The starting design is a 70-residue minibinder with three helices, set against apo-citrate lyase phosphoribosyl-dephospho-CoA transferase from Lutispora sp. Its first two helices lie on a partly hydrophobic face of the target, and the acidic loop that follows reaches toward several basic side chains. Structures and outcomes here are all computed, so every statement about binding is a prediction with no measurement behind it.

Target sequence: MDGIFQINDNQVVETAHHFFITICAVSGSGGMEVYMDKELLKVLAAREQRWEMRRSIVEKQQNCLITITLCVPLLYRTDEEFGILFLKLCNNFYKTLVFKGHQVCFENCIQGDDGPAVFISTETEAKEIKKICREAEESIIGGRILDIDVMDRDGSPVGRGDIGLPPRKCFICENPAAICVSRRLHSANEISKCVMQLKKLIESNNEQFNKSPLPLIKDVYEEKDGISDDNQVKM

Starting binder: MRRRYDFRAKLLAVLEVVKSRGYSPEKTQRAFEVAADILVNGNPDDYGIDFNGHIDPQEIVDYIIRLLDD

Predicted structure:
């Protein structure tokens, strides 16, 4: 798993960053050609599908929608061991919602080319849910690997700014995460080390709580939402 | 078949805006990479703005350039 020879290609793949776009100077037709990796296109298609699913769920349920995904680089998001840990954390979060009395009216999960996702629709008001989600991200040991997103019943997103909070911090330093990523303040090796440390932290703490049932993942998004293959295929 | 959420089309629009700004090749490459990262991995909580919603590609580019310059 060290992958040093695969990681040290400075132009094509850094395990933690996954730079998918190459710019080539091309003689003749006006200079610059942009080439997009087929992996990027697959990930974007999976993301499109997930966002359409979110909209569909909100429209059907007419309730707040929680979407949980992995907040780690793509290499780790599509890793089976991270997927297992993800589902354990999501099940614990789900049980916490139910234990605290929040009405869950829909839940589902999927596995896509952009990683796993869990959907939870609840009758609880969206800003209240966002505060609960933020508390969960901070109180769950290793919860920084979760991206818990809230969509209001009208389909509008509810962010940290809507409840008066700053953007999330980088898990390596004190800068906002967006700045560290955009300015490449951390090497691929530093990011990988931090991700693996979070994985170990989750493993050592969740083993005592591993009485949760197996993951909720089913290949059932199209079946449970009532969306027929006709709607998706007729695209 | 037309999709309501077409992140690929949004990425291409953002890349065309970046390309039209006349930045250096290095800055252009970085802007492309940040744009792809935002649209592939973007979480409103990480960026403070929902880039995956209905936002003008010009605004996305302006935000990206500010991130690179900060």
């Amino acid at each position: 798993m060290d992958g040093i020879f695969q990681i040290n290609d400075n132009q094509v793949v850094e395990t933690a960053h996954h730079f998918f776009i190459t710019i080539c100077a091309v003689s003749g037709s006006g200079g610059m050609e942009v080439y997009m990796d087929k992996e990027l296109l697959k990930v974007l298609a999976a993301r499109e599908q997930r966002w359409e699913m979110r909209r569909s769920i909100v429209e059907k349920q007419q309730n707040c929608l929680i979407t949980i995904t992995l907040c780690v680089p793509l290499l780790y998001r599509t890793d089976e061991e991270f997927g297992i840990l993800f589902l354990k954390l999501c099940n614990n979060f789900y049980k916490t919602l139910v234990f605290k009395g929040h009405q869950v009216c829909f839940e589902n999960c999927i596995q896509g080319d952009d990683g796993p996702a869990v959907f939870i629709s609840t009758e609880t008001e969206a800003k209240e849910i966002k505060k609960i989600c933020r508390e969960a991200e901070e109180s769950i040991i290793g919860g920084r690997i979760l991206d818990i997103d809230v969509m209001d019943r009208d389909g509008s997103p509810v962010g940290r700014g809507d409840i008066g909070l700053p953007p999330r911090k980088c898990f390596i330093c004190e800068n906002p995460a967006a700045i560290c990523v955009s300015r490449r303040l951390h090497s691929a090796n530093e990011i990988s080390k931090c991700v693996m440390q979070l994985k170990k932290l989750i493993e050592s703490n969740n083993e005592q709580f591993n009485k949760s049932p197996l993951p909720l993942i089913k290949d059932v998004y199209e079946e449970k939402d009532g969306i027929s293959d006709d709607n998706q295929v007729k695209m | 078949m037309r999709r309501r959420y077409d992140f690929r089309a949004k990425l291409l629009a953002v890349l065309e805006v970046v390309k039209s700004r006349g930045y250096s090749p290095e800055k252009t490459q970085r802007a492309f990479e940040v744009a792809a990262d935002i649209l592939v991995n973007g979480n409103p909580d990480d960026y403070g703005i929902d880039f995956n919603g209905h936002i003008d590609p010009q605004e996305i580019v302006d935000y990206i350039i500010r991130l690179l310059d900060d």

The first mutation is F7W, in helix 1 of the binder, where F7 rests against target R47, E48 and W51. Modeling suggests that the binder loses affinity with this change. W7 reaches target L44 but gives up W51 and the backbone hydrogen bond to E48, and binder Y5 loses contacts too. The indole may be too bulky here.

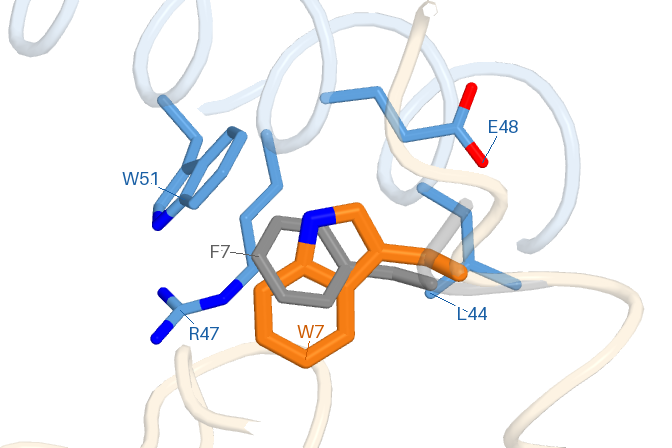
F7W beside target L44, R47, E48 and W51, with the old side chain gray, the new one orange and target residues blue. These views use one predicted model apiece and draw its polar contacts as dashes; the description keeps to bonds found in a majority of the models.

R4E and Y63I come together. Binder R4, in the N-terminal loop, sits against the like charge of target R55, while Y63 in helix 3 only grazes target A178. The predicted effect on affinity is about neutral, and the starting design remains the running best. E4 forms a salt bridge with R55, and I63 makes no lasting contact. An exposed bridge may be worth little, since water competes for both charges.

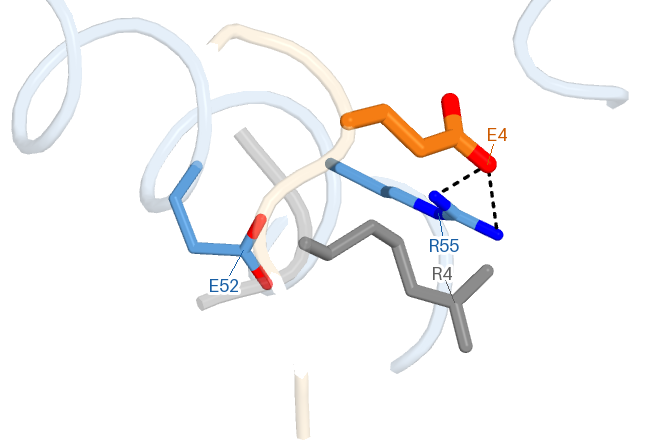
R4E with target E52 and R55.

D45W alters the binder's long loop, where D45 forms a salt bridge with target K130 and hydrogen bonds to the backbones of target R160 and R168. Set against the running best, the variant is predicted to bind more weakly. It finds no reliable pose, probably because a large neutral ring cannot replace the carboxylate in this polar site.

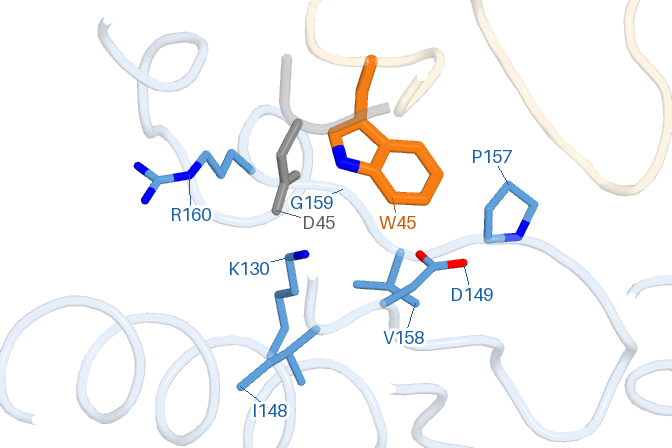
D45W overlaid on the running best's pose, with target K130, D149, P157 and R160.

F32A and E33D shorten neighbors in helix 2. Binder F32 lies on target I21, I23 and V34, and E33 touches target F19 and pairs with R184. Modeling suggests a gain in affinity, and this mutant becomes the running best. A32 still meets I21 and I23, while D33 only brushes its partners. New contacts appear elsewhere, from binder K19, V40 and L67 to target M32, F20 and R183 respectively. Smaller side chains may let the binder settle differently, though the local contacts do not explain the gain.

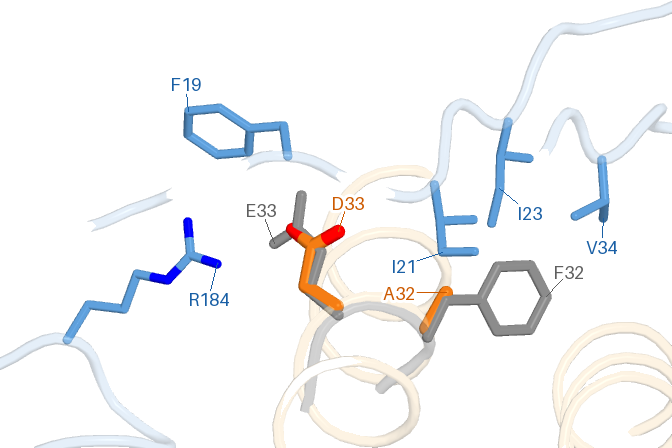
F32A and E33D with target F19, I21, I23, V34 and R184.

Y5L and L67I fall near opposite ends of the binder. Y5 lies along target W51, E52 and R55, and L67 touches target S182 and bonds through its backbone to R183. The pair is classed as reducing predicted affinity. Of those partners, L5 keeps only W51 and I67 only S182. Both backbone hydrogen bonds at these sites disappear, so either mutation could be responsible.

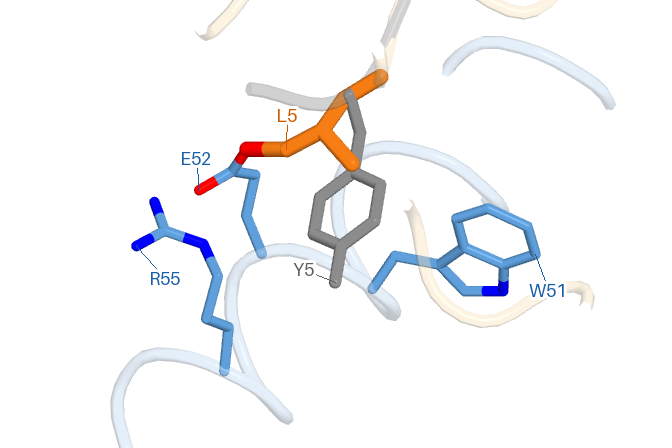
Y5L with target W51, E52 and R55.

N43K and D45Y change the long loop, where binder N43 hydrogen bonds to target D147 and D45 pairs with target K130. Against the running best, this variant is a far weaker predicted binder. The pose shifts, and although K43 forms a salt bridge with D147, Y45 merely touches target P157. Losing the polar network of D45 is the likely cause, as with D45W.

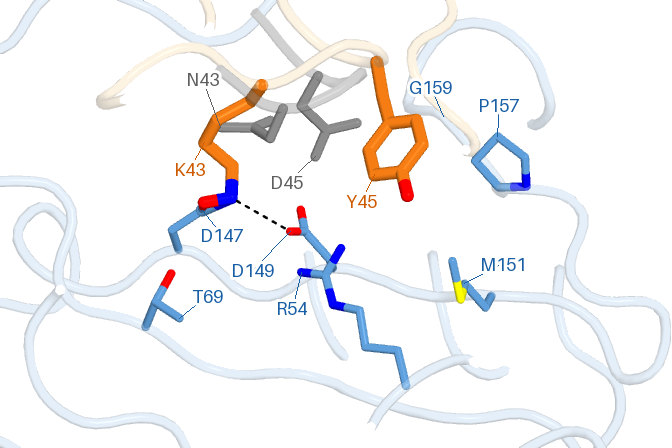
N43K and D45Y with target D147, D149, P157 and G159.

N43S and G53Q are next, both in the long loop. Binder N43 bonds to target D147, and G53 has no regular partner. Modeling suggests that affinity rises, and both mutations are carried forward. S43 hydrogen bonds to target D147 and R168, Q53 meets target P157, and binder D46 gains a salt bridge with target R144. A small hydroxyl that can both donate and accept plausibly suits this mix of charges, but Q53 may contribute as well.

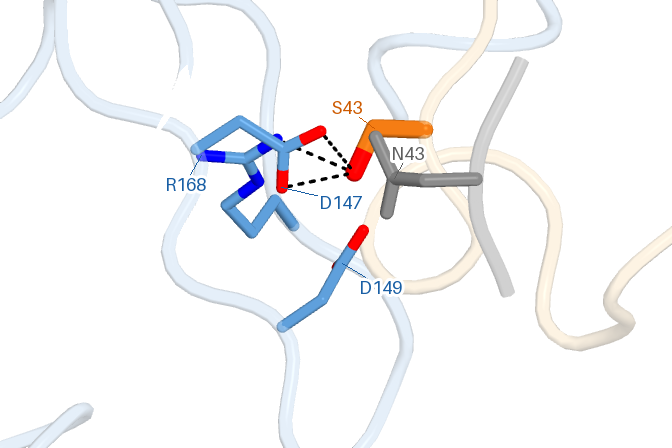
N43S with target D147, D149 and R168.

S43Q and L67A act on the binder serine linking target D147 and R168, and on the leucine resting against target A178 and S182. The computed outcome is reduced affinity. Q43 touches D147 without the serine's hydrogen bonds, and A67 keeps only its backbone bond to target R183. The cost could be polar, hydrophobic or both.

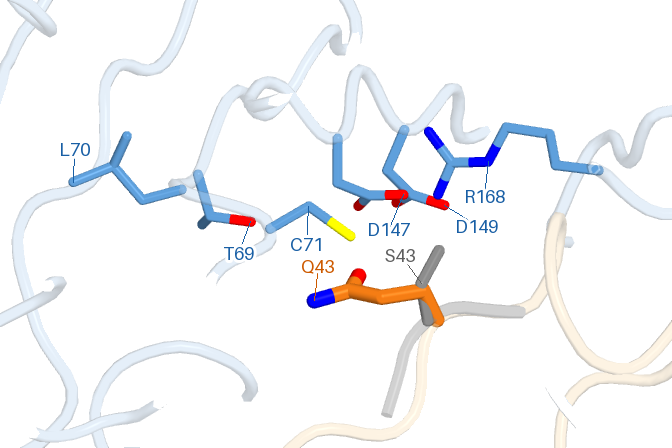
S43Q with target D147, D149 and R168.

N52D puts a charge on a binder loop residue that leans on target W51. Compared with the running best, the variant is predicted to bind more strongly, and it takes over. D52 keeps W51 and adds salt bridges with target R47 and R54. Aspartate is almost the same shape as asparagine, so charge complementarity is the likely reason.

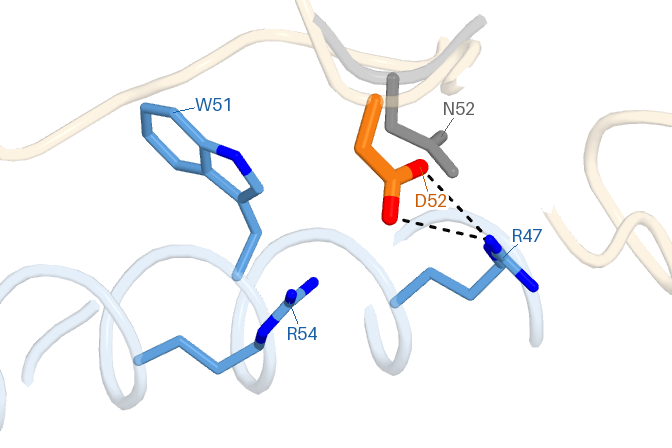
N52D with target R47, W51 and R54.

Y47I and Q53S shrink loop residues of the binder that touch target A178 and P157, respectively. Modeling suggests that the binder loses affinity. I47 still meets A178, but S53 hardly reaches P157. Less buried surface may be the reason, despite some new contacts nearby.

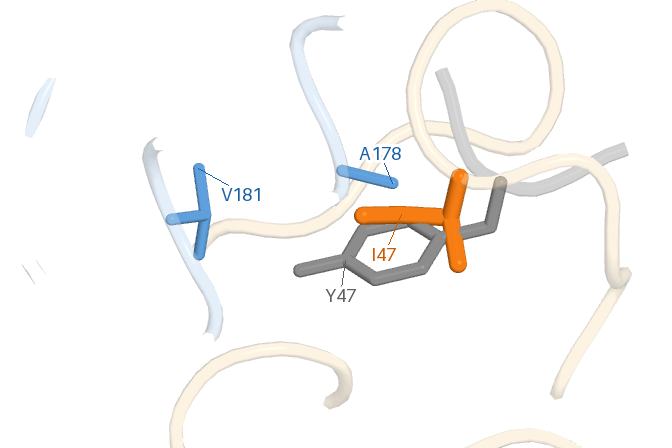
Y47I with target A178 and V181.

F7L is paired with P44I. Binder F7 now lies among target L44, R47, E48 and W51, while P44 in the long loop has no steady partner. The mutant is classed as enhancing predicted affinity and becomes the running best. L7 lets go of W51, but it and binder R8 recover backbone hydrogen bonds to E48. I44 adds contact with target P157 and G159. Leucine may fit where tryptophan is too large, though the new surface at I44 could equally account for the gain.

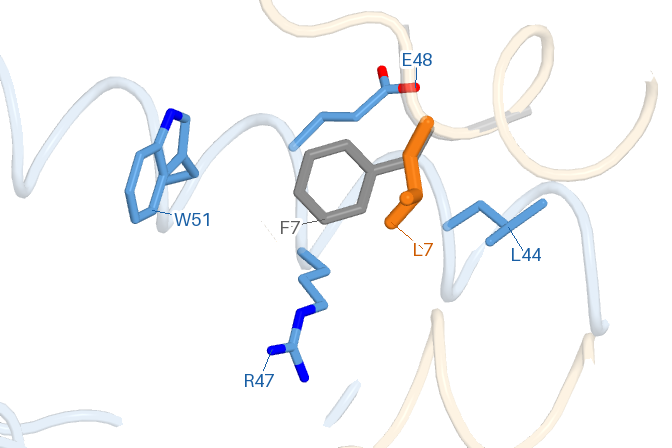
F7L with target L44, R47, E48 and W51.

V40A and N41L sit at the end of helix 2. Binder V40 touches target V43 and L44, and N41 hydrogen bonds to target R77. Set against the running best, this variant is a stronger predicted binder, and both mutations stay. A40 retains only the backbone bond to target R47, while L41 nestles among target F19, F20, V43 and R77. Covering that largely hydrophobic patch probably outweighs the lost hydrogen bond, and alanine may make room.

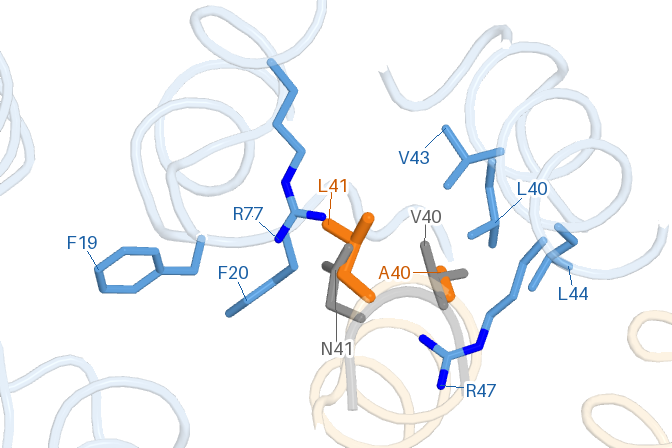
V40A and N41L with target F19, F20, V43, L44, R47 and R77.

Y63E changes the binder tyrosine in helix 3 that skims target A178. Modeling suggests that affinity is about the same, and the mutation is not kept. E63 has no consistent partner, and binder D46 and L67 shed some contacts without evident cost. Position 63 appears peripheral, in line with Y63I.

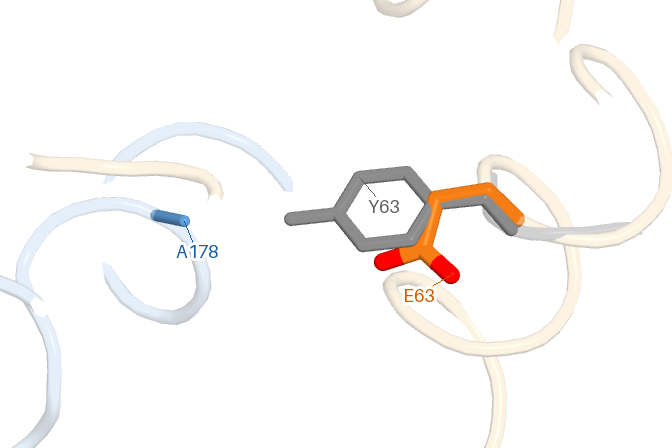
Y63E with target A178.

L12P and L41T replace the binder leucines on target M36 and on the patch around target F19 and F20. The predicted effect is a large drop in affinity. No dependable pose emerges. Proline probably disrupts helix 1, and threonine is short and polar for the patch, so either could be enough.

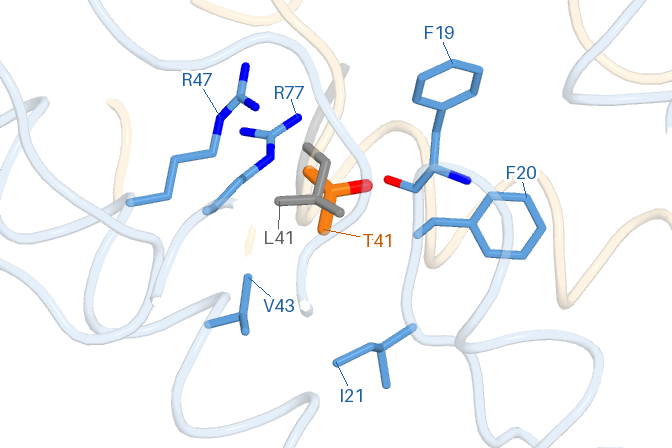
L41T overlaid on the running best's pose, with target F19, F20, V43 and R77.

L41V changes only the binder leucine that meets target F19, F20, V43 and R77. Relative to the running best, the variant is predicted to bind far more weakly. The pose moves, V41 just grazes target R47 and R77, and binder Y5, D46 and Q53 lose contacts. Hydrophobicity alone seems insufficient: the patch likely needs leucine's reach, which beta-branched valine and threonine both lack.

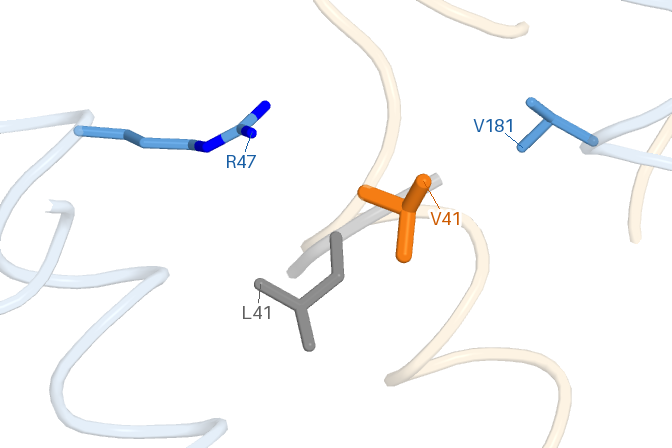
L41V with target R47 and V181, the old binder overlaid on the new pose.

D45S and G48L return to the long loop. Binder D45 engages target K130, R160 and R168, and G48 is in marginal contact with target P167. Modeling suggests a steep loss of affinity. S45 hydrogen bonds to target D147 in place of the old network, and L48 finds no steady partner. Even a small polar residue fails to stand in for D45, which points to its charge, although losing glycine may also strain the loop.

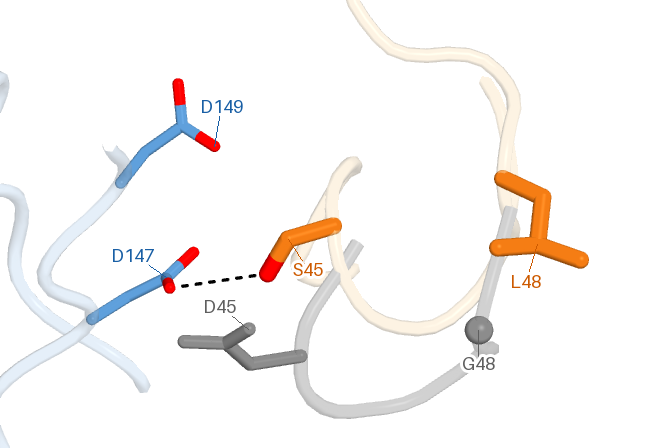
D45S and G48L with target D147 and D149, the old binder overlaid on the new pose.

D33P and L39P both fall in helix 2. Binder D33 by now forms a salt bridge with target R184, and the backbone of L39 bonds to target R47. The pair is classed as sharply reducing predicted affinity. The model cannot place the binder with confidence. Proline has no amide hydrogen for helical bonding, so the helix probably distorts.

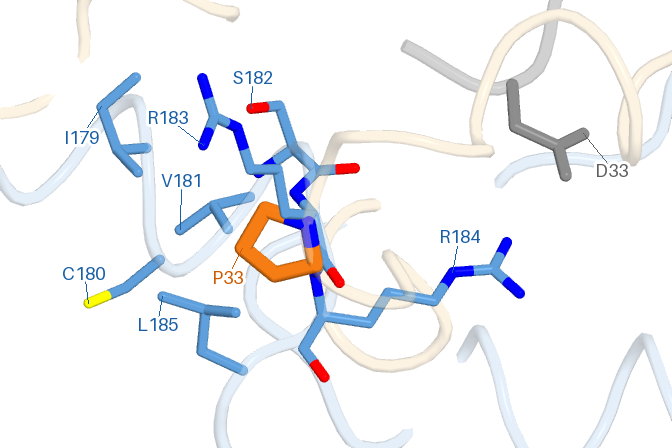
D33P overlaid on the running best's pose, with target S182, R183 and R184.

R4P and Y5F change the N-terminal loop. Binder R4 has only a glancing contact with target E52, while Y5 lies on target E48 and W51 and has a backbone hydrogen bond with E52. Against the running best, this variant is a much weaker predicted binder. It has no reliable pose. Proline may constrain the loop, or the tyrosine hydroxyl may matter, and the contacts cannot distinguish these possibilities.

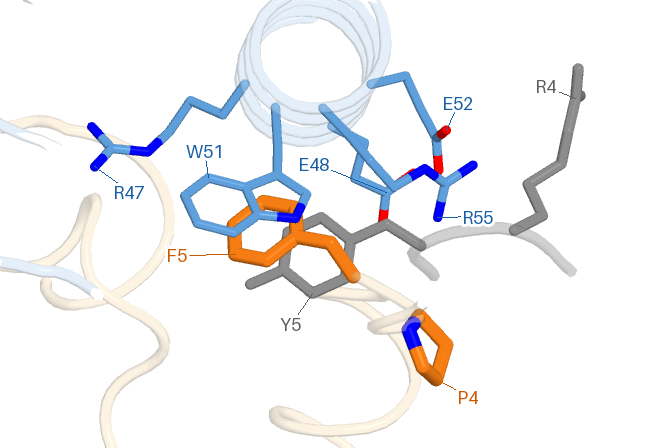
R4P and Y5F with target E48, W51, E52 and R55.

The best design overall is the one reached with V40A and N41L, which also carries F7L, F32A, E33D, N43S, P44I, N52D and G53Q. Its predicted binding is far better than that of the start, and its modeled interface is confident.

Final binder: MRRRYDLRAKLLAVLEVVKSRGYSPEKTQRAADVAADILALGSIDDYGIDFDQHIDPQEIVDYIIRLLDD

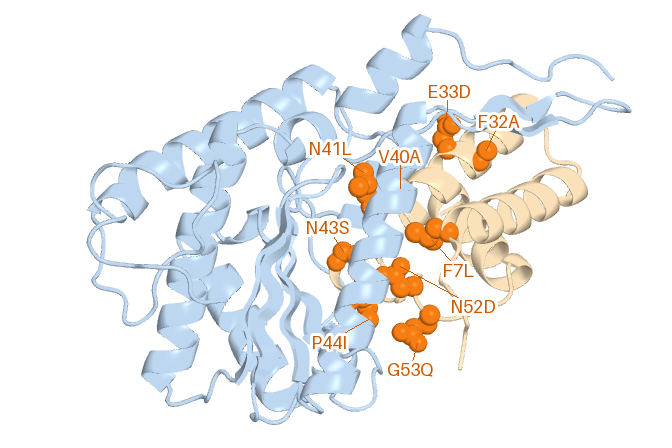
The final complex, with the target pale blue, the binder pale orange and side chains that differ from the start as orange spheres.

The predictions favor a binder that combines well-fitted hydrophobic side chains with an acidic loop. The clearest preferences, each supported by a single mutation, are leucine at binder position 41 for the patch around target F19, F20 and V43, aspartate at 45 for target K130 and the nearby backbone, and aspartate at 52 for target R47 and R54.

Evidence from paired mutations favors a small hydrogen-bonding side chain at binder position 43 near target D147, enough bulk at 44 and 53 to reach target P157, and a medium hydrophobic residue at 7. Small residues suit 32 and 40, and binder Y5, Y47 and L67 appear worth keeping. Position 63 tolerates change, and an added salt bridge at 4 shows no clear predicted benefit. The models disfavor removing the charge at 45, shortening the side chain at 41, placing tryptophan at 7, and introducing proline into the first two helices.